Target, the chaperone NapD from unclassified Gammaproteobacteria: MSEYNVCGVLVMARPECLPRVEQDLEALPGVEVHARGEGGKLVVTVEGPFGRECADTITQLALVDGVVSTSLVYHEIDTESEAYEPQQELAQ

Starting design, a 72-residue minibinder: DKERKKRRMLRILRAAKHVFQAIQQIFKRQIELAKELGGDAEEIEKEFKEFMEDFEERLEKMEEEIEELAEQ

Predicted complex (target, then binder):
């Protein structure tokens, strides 16, 4: 029984560091970069089996050289035995 | 399997779209402020356009993968 987390994170990075920052972010487990701007804004998602692991990963985003800030924008949890929506019990 | 991969991609897409919307609001406020102060918003507007193009391209690729999974 496990929960699965997906977090949407806005990352602000120094513009001169963008190619390296994107590479270093994607090297982290469960992290994908979906868009970037020359001004240093990045659309990032973090996924993982436990919320604490996602929170630890988000903390690690801020430690990447060239990252200025990270902001959690969106959090979705999906659990098979404790589904947030009651589809697994009795869907009518 | 392919249904599980489709569900994961949809979750990722939702999360990415929310971050994108937050970024759009930041750009809109920056542009409005620059114009109210009598400044030039041209650099901010250019960055906004480039950001929109990058996200739309990545979004299209993701949507295509989801559609391919749904056809099977």
């Amino acid at each position: 029984m496990s929960e699965y987390n997906v977090c949407g994170v806005l990352v602000m990075a120094r513009p001169e560091c963008l190619p390296r920052v994107e590479q270093d972010l994607e090297a982290l487990p469960g992290v994908e970069v979906h868009a970037r701007g020359e001004g240093g804004k990045l659309v990032v998602t973090v996924e993982g089996p436990f919320g604490r692991e996602c929170a630890d990963t988000i903390t690690q985003l801020a430690l990447v050289d060239g990252v200025v800030s990270t902001s959690l924008v969106y959090h979705e949890i999906d659990t098979e035995s404790e589904a947030y929506e009651p589809q697994q019990e009795l869907a009518q | 399997d392919k249904e599980r991969k489709k569900r994961r991609m949809l979750r990722i897409l939702r999360a990415a779209k929310h971050v994108f919307q937050a970024i759009q609001q930041i750009f809109k406020r920056q542009i409005e402020l620059a114009k109210e102060l009598g400044g030039d918003a041209e650099e901010i507007e250019k960055e906004f356009k480039e950001f929109m193009e990058d996200f739309e391209e990545r979004l299209e690729k993701m949507e295509e993968e989801i559609e391919e999974l749904a056809e099977q």

The site lay mostly on the target's strands. A largely nonpolar patch (V6, G8, V9, L10, A35, V43, V73, Y74) was bordered by H34, K41 and acidic residues including E32, E38, E76 and D78. The binder laid two helices across it, with helix 1 running over the patch and helix 2 following the target from V33 to G39. All structures and effects described here were computed predictions, not measurements.

## Mutant 1

Scoring I12Y+A15D+E47L+M62T suggested much poorer binding than the starting design, the current lead. No reliable complex emerged. In the lead, binder I12 packed on target V6 and T45, and binder A15 on target Y74, so a bulky ring and a partly buried charge were plausible liabilities. Leucine also could not reproduce binder E47's polar contacts with target G39 and K41, while binder M62 had only grazed target H34.

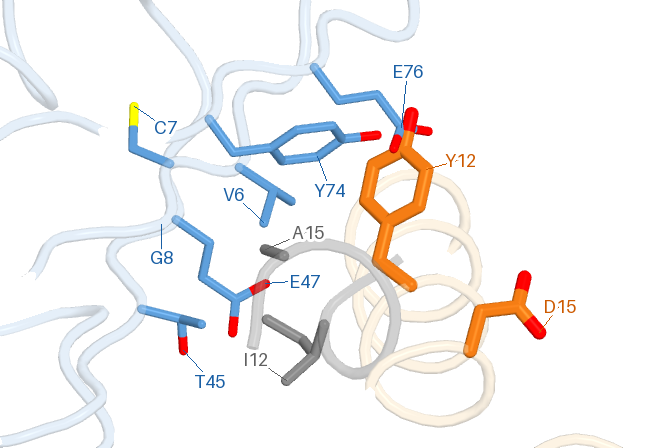
I12Y and A15D laid onto the earlier design's pose near target V6, T45 and Y74, with old side chains gray, new ones orange and target residues blue. In every panel, a dashed line is a polar contact in that particular model; some don't hold up in repeat predictions, and the text doesn't count them.

## Mutant 2

F27Y left predicted binding about unchanged. On helix 1, tyrosine rested against target K41 as phenylalanine had, suggesting that the ring mattered more than the added hydroxyl. Binder E47 lost its salt bridge to K41 at no evident cost.

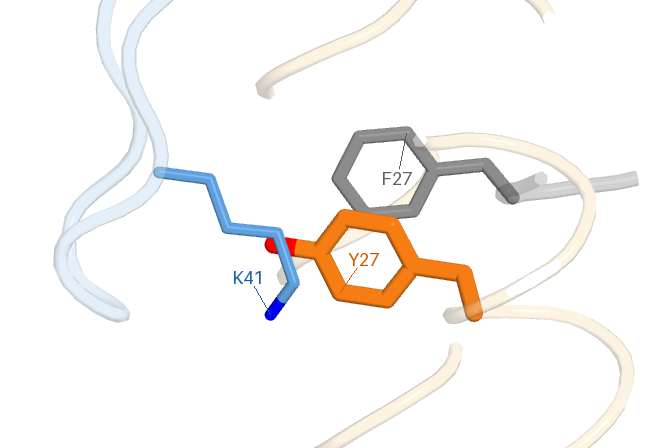
F27Y beside target K41.

## Mutant 3

Relative to the current lead, R8Y+A16F+I23V+R58W seemed to strongly disfavor complex formation in the model. The mutant's placement was uncertain. Binder R8 had paired with target E32 and E47, and binder R58 with target E22 and the backbone of V33 and H34; aromatic rings could not replace those salt bridges. Binder A16 also grew considerably against target H34, and I23 shrank beside target L10 and K41. No single cause could be identified.

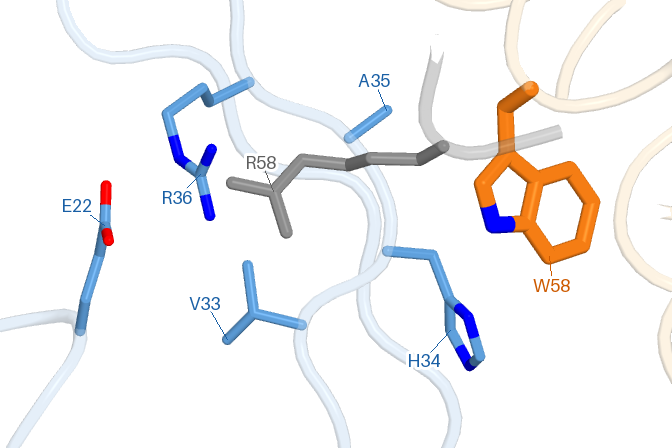
R58W near target E22 and V33 through R36.

## Mutant 4

With R8M+E47Y+F51V+R58F, predicted binding fell sharply. No convincing pose was found. The same two binder arginines lost their charges, as did binder E47. Valine also removed the helix 2 ring that had covered target A35, R36 and V43, so lost packing and lost charge pairing could both have contributed.

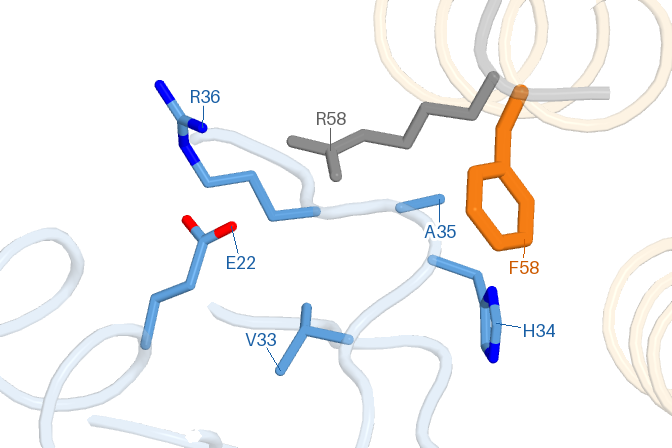
R58F laid onto the earlier design's pose, near target E22, H34 and R36.

## Mutant 5

Predicted binding after R14Q was on par with that of the current lead. On helix 1, glutamine gave up the salt bridge to target E76 and only brushed E76 and Y74. Binder R11 took over that pairing while leaving target V6, and binder R7 reached target E80. Neighboring arginines apparently compensated along this acidic edge.

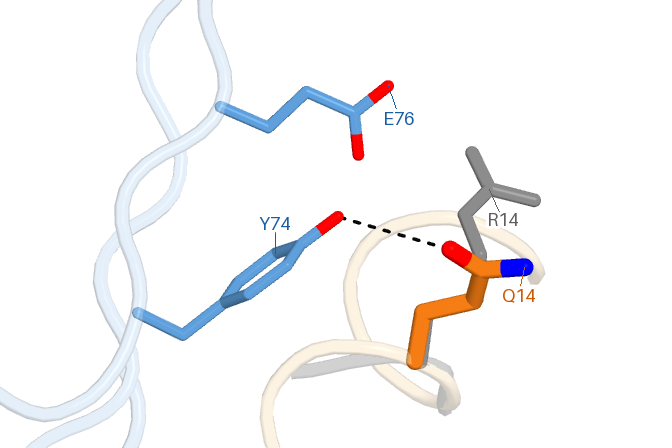
R14Q beside target Y74 and E76.

## Mutant 6

Scoring A22V+E47D suggested essentially unchanged binding. Binder V22 sat on target V73 just as alanine had. The shorter binder D47 lost both the hydrogen bond to the target G39 backbone and the salt bridge to K41, and lay near the like-charged target E38. Either these changes mattered little or the two mutations offset each other.

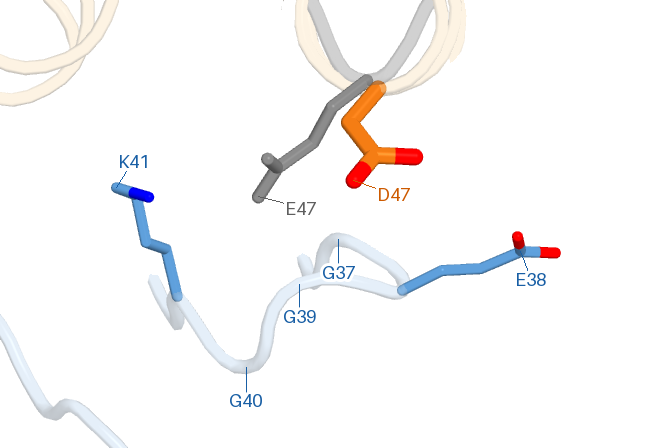
E47D beside target G37 through K41.

## Mutant 7

F27Q weakened predicted binding. Glutamine made only glancing contact with target E38 and K41. Binder E47 also lost its bonds to target G39 and K41 and settled against the acidic E38. Since tyrosine had been tolerated, the likely requirement was a broad ring lying along the lysine's hydrocarbon stem.

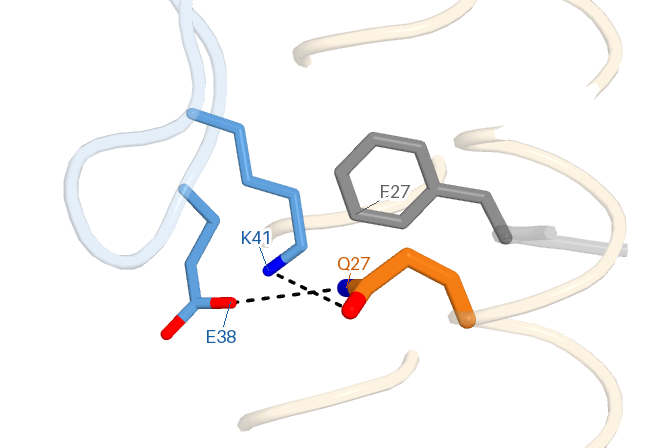
F27Q near target E38 and K41.

## Mutant 8

Compared with the current lead, I26T+E47Q+E50D+F55P appeared to disfavor the modelled complex. Binder T26, Q47 and P55 had no lasting target contacts, and D50 remained near the like charge of target E38. Proline removed the packing on target A35 and probably disturbed helix 2, since it cannot donate a helical hydrogen bond. Binder R58 also lost contacts with target H34 and A35. New packing by binder V19 and F20 evidently did not make up the difference.

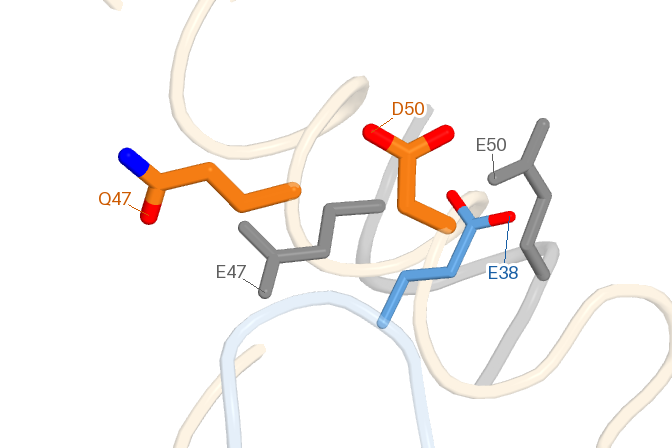
E47Q and E50D near target E38, with the old binder laid onto the new pose.

## Mutant 9

When A15Q+A22L+F27Y+D54N was made, expected binding dropped steeply. The complex could not be modelled with confidence. F27Y alone had been harmless, which cast suspicion on the rest. Larger side chains at binder positions 15 and 22 may have crowded target Y74 and V73, and D54N altered a hydrogen-bond partner of the target R36 backbone.

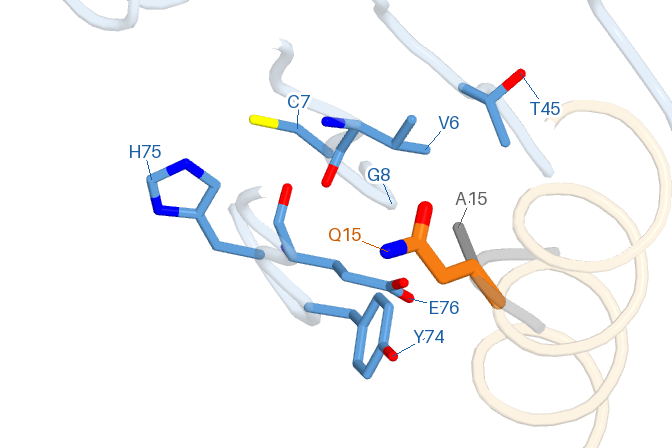
A15Q laid onto the earlier design's pose, near target V6, G8 and Y74.

## Mutant 10

Computed binding after L59A was better than that of the current lead, and this mutant replaced it. Neither leucine nor alanine at this helix 2 position had steady contact with the target. Elsewhere, binder I26 gained packing on target K41 while binder E47 lost its salt bridge to it. The contacts did not clearly explain the gain; a small shift in how the helices sat together was one possibility.

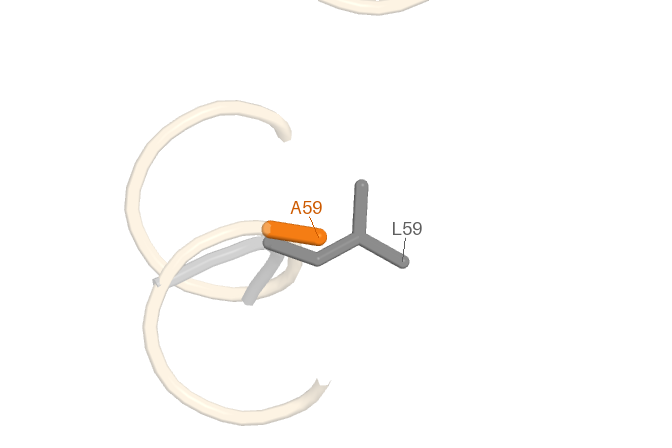
L59A, with the old binder laid onto the new pose and no target residue close enough to draw.

## Mutant 11

Scoring F27D+Q30W on the L59A lead suggested poorer binding. Binder D27 formed a salt bridge with target K41, but the ring packing was gone. W30 found no steady partner, whereas binder Q30 had hydrogen-bonded to that lysine. Binder I26 also left K41, and F55 left target V43. An exposed charge pair seemed a poor trade for these contacts, though the mutations were not separated.

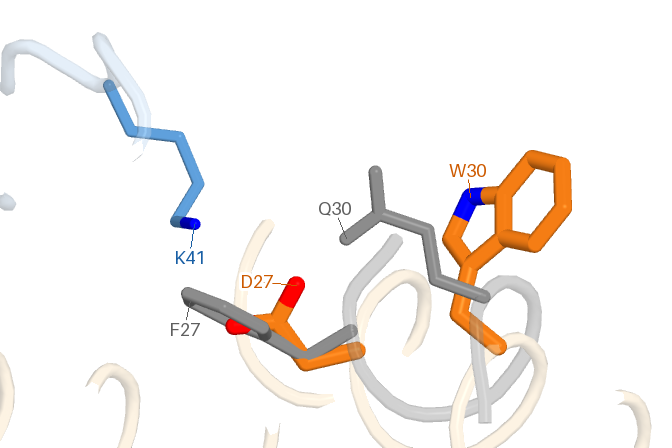
F27D and Q30W around target K41.

## Mutant 12

R11M+D54I greatly strengthened predicted binding and became the current lead. Binder R11 had packed on target V6 and E76 and formed a salt bridge with D78. Methionine lost the bridge but lay across Y4, V6, E76, I77 and D78. On helix 2, D54 had by then only skimmed target A35 and R36, whereas isoleucine packed on A35.

Binder R8 traded its salt bridges for packing on target Y4, and binder R58 now paired with target E32 and hydrogen-bonded to H34. Both mutations put nonpolar side chains against nonpolar surface, a plausible source of the gain, but their shares were unknown.

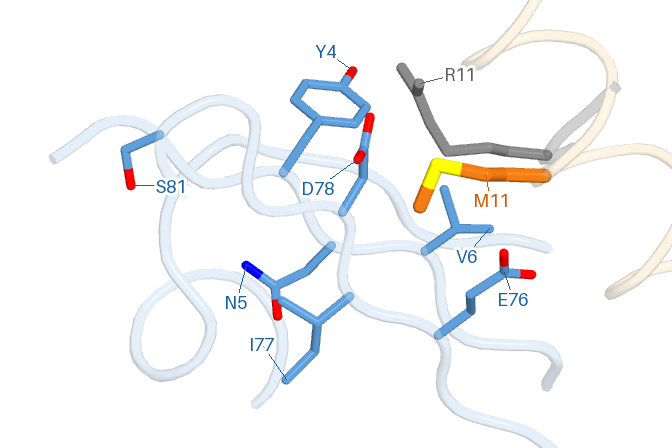
R11M among target Y4, V6, E76, I77 and D78.

## Mutant 13

Against the current lead, E47K+F51P was predicted to strongly disfavor complex formation. Binder K47 held no steady contact, where glutamate had bonded to target G39 and K41. Binder F51 had covered target R36, G37, K41 and V43, but proline reached only E38. Binder I54 and F55 both came off target A35, consistent with a distorted helix 2. Charge reversal near K41 may have added to the loss.

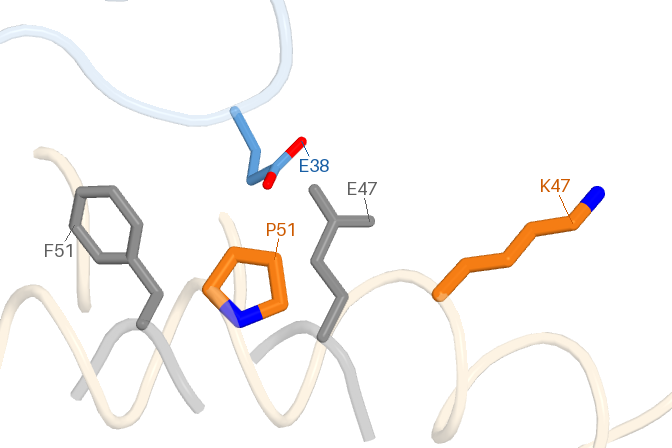
F51P and E47K near target E38, with the old binder laid onto the new pose.

## Mutant 14

With A16I+E47D in place, modelled binding went down. Binder I16 kept alanine's contact with target H34 and added V43, while D47 exchanged the K41 salt bridge for a hydrogen bond to the target E38 backbone. However, binder F55 lost its packing on target A35 and V43, and binder I12 left target E47. The branched isoleucine may have pushed neighboring side chains off the surface.

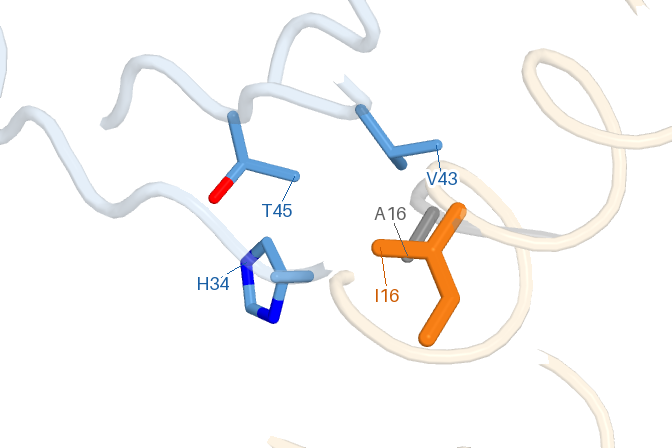
A16I against target H34, V43 and T45.

## Mutant 15

Expected binding after A16M roughly matched that of the current lead. Methionine also reached target H34 and V43, but binder F55 kept its contacts, and only binder M62's packing on H34 was lost. A flexible, unbranched chain seemed to fit here without offering a net benefit.

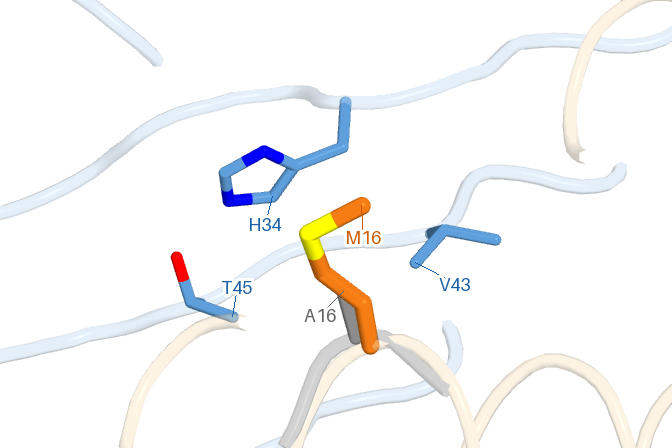
A16M against target H34, V43 and T45.

## Mutant 16

Scoring E47D alone suggested about the same binding as the current lead. Binder D47 hydrogen-bonded to the backbone of target E38 and G39 and gave up the K41 salt bridge, which again looked dispensable. This pointed to A16I, alone or in combination, as the cause of the loss in mutant 14.

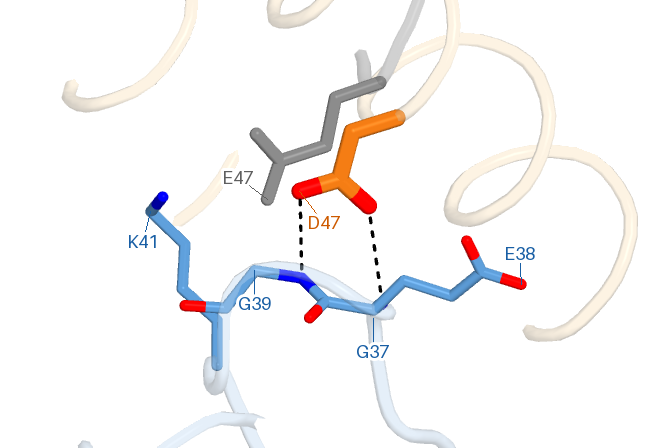
E47D beside target G37, E38, G39 and K41.

## Mutant 17

I23A+F27Y+E43A+E47D strengthened predicted binding and took over as the current lead. Binder A23 retained only faint contact with target L10 and K41, Y27 kept a ring on K41, and position 43 had no steady target contact before or after. Binder D47 packed on target G37 and E38 and bonded to the E38 and G39 backbone. Binder V19 gained target V73 and F55 gained H34, while F51 left K41.

F27Y and E47D had each been neutral alone, so the gain may have come from the alanines or from the combination letting the helices settle differently.

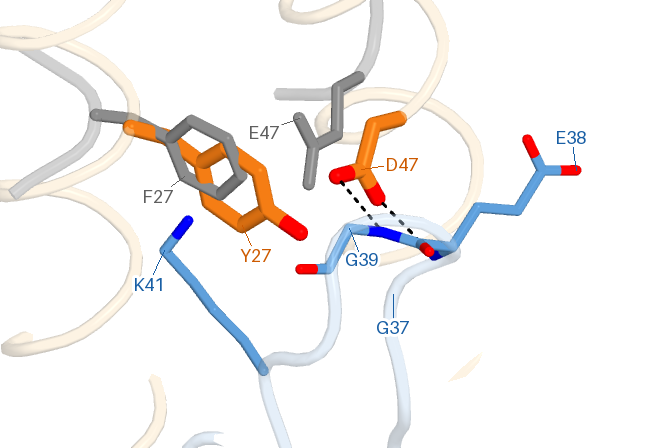
E47D and F27Y near target G37, E38, G39 and K41.

## Final design

Mutant 17 was the best overall, carrying R11M+I23A+F27Y+E43A+E47D+D54I+L59A. Its interface was confidently modelled, and its predicted binding was far better than that of the starting design.

Final sequence: DKERKKRRMLMILRAAKHVFQAAQQIYKRQIELAKELGGDAEAIEKDFKEFMEIFEERAEKMEEEIEELAEQ

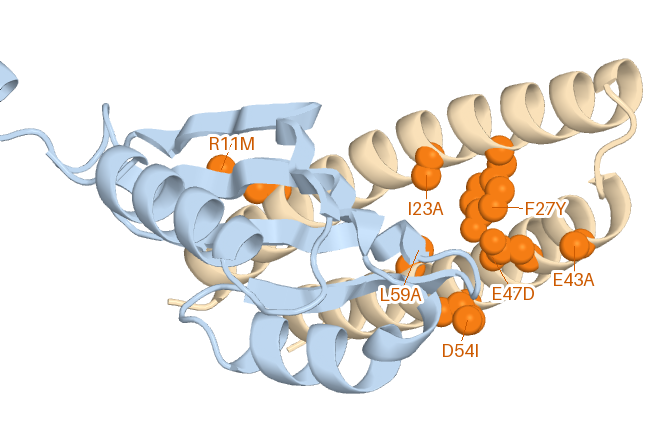
The whole final complex, with the target pale blue, the binder pale orange and side chains that differ from the start as orange spheres.

## What the predictions favored

The predictions favored a nonpolar face on both helices. On binder helix 1, M11 and I12 covered target V6 and its surroundings, V19 sat over G8 to L10 and V43, and A15 and H18 met Y74. On helix 2, F51, I54 and F55 gathered around target A35. The largest gain came when methionine and isoleucine together replaced charged residues at binder positions 11 and 54.

At the edges, binder position 27 did best with an aromatic ring against target K41, and position 47 accepted either acidic residue beside the E38 and G39 loop. Binder R4, R7, R14 and R58 paired with target acids, although individual salt bridges were often expendable. Binder position 16 tolerated alanine or methionine, and alanine was favored over leucine at 59, away from the interface.

The predictions argued against glutamine at binder position 27 and probably isoleucine at 16. With less certainty, because these came only in combinations, they also disfavored aspartate at 27, prolines in helix 2, loss of the F51 ring, larger polar residues at 15, and aromatic replacements for R58.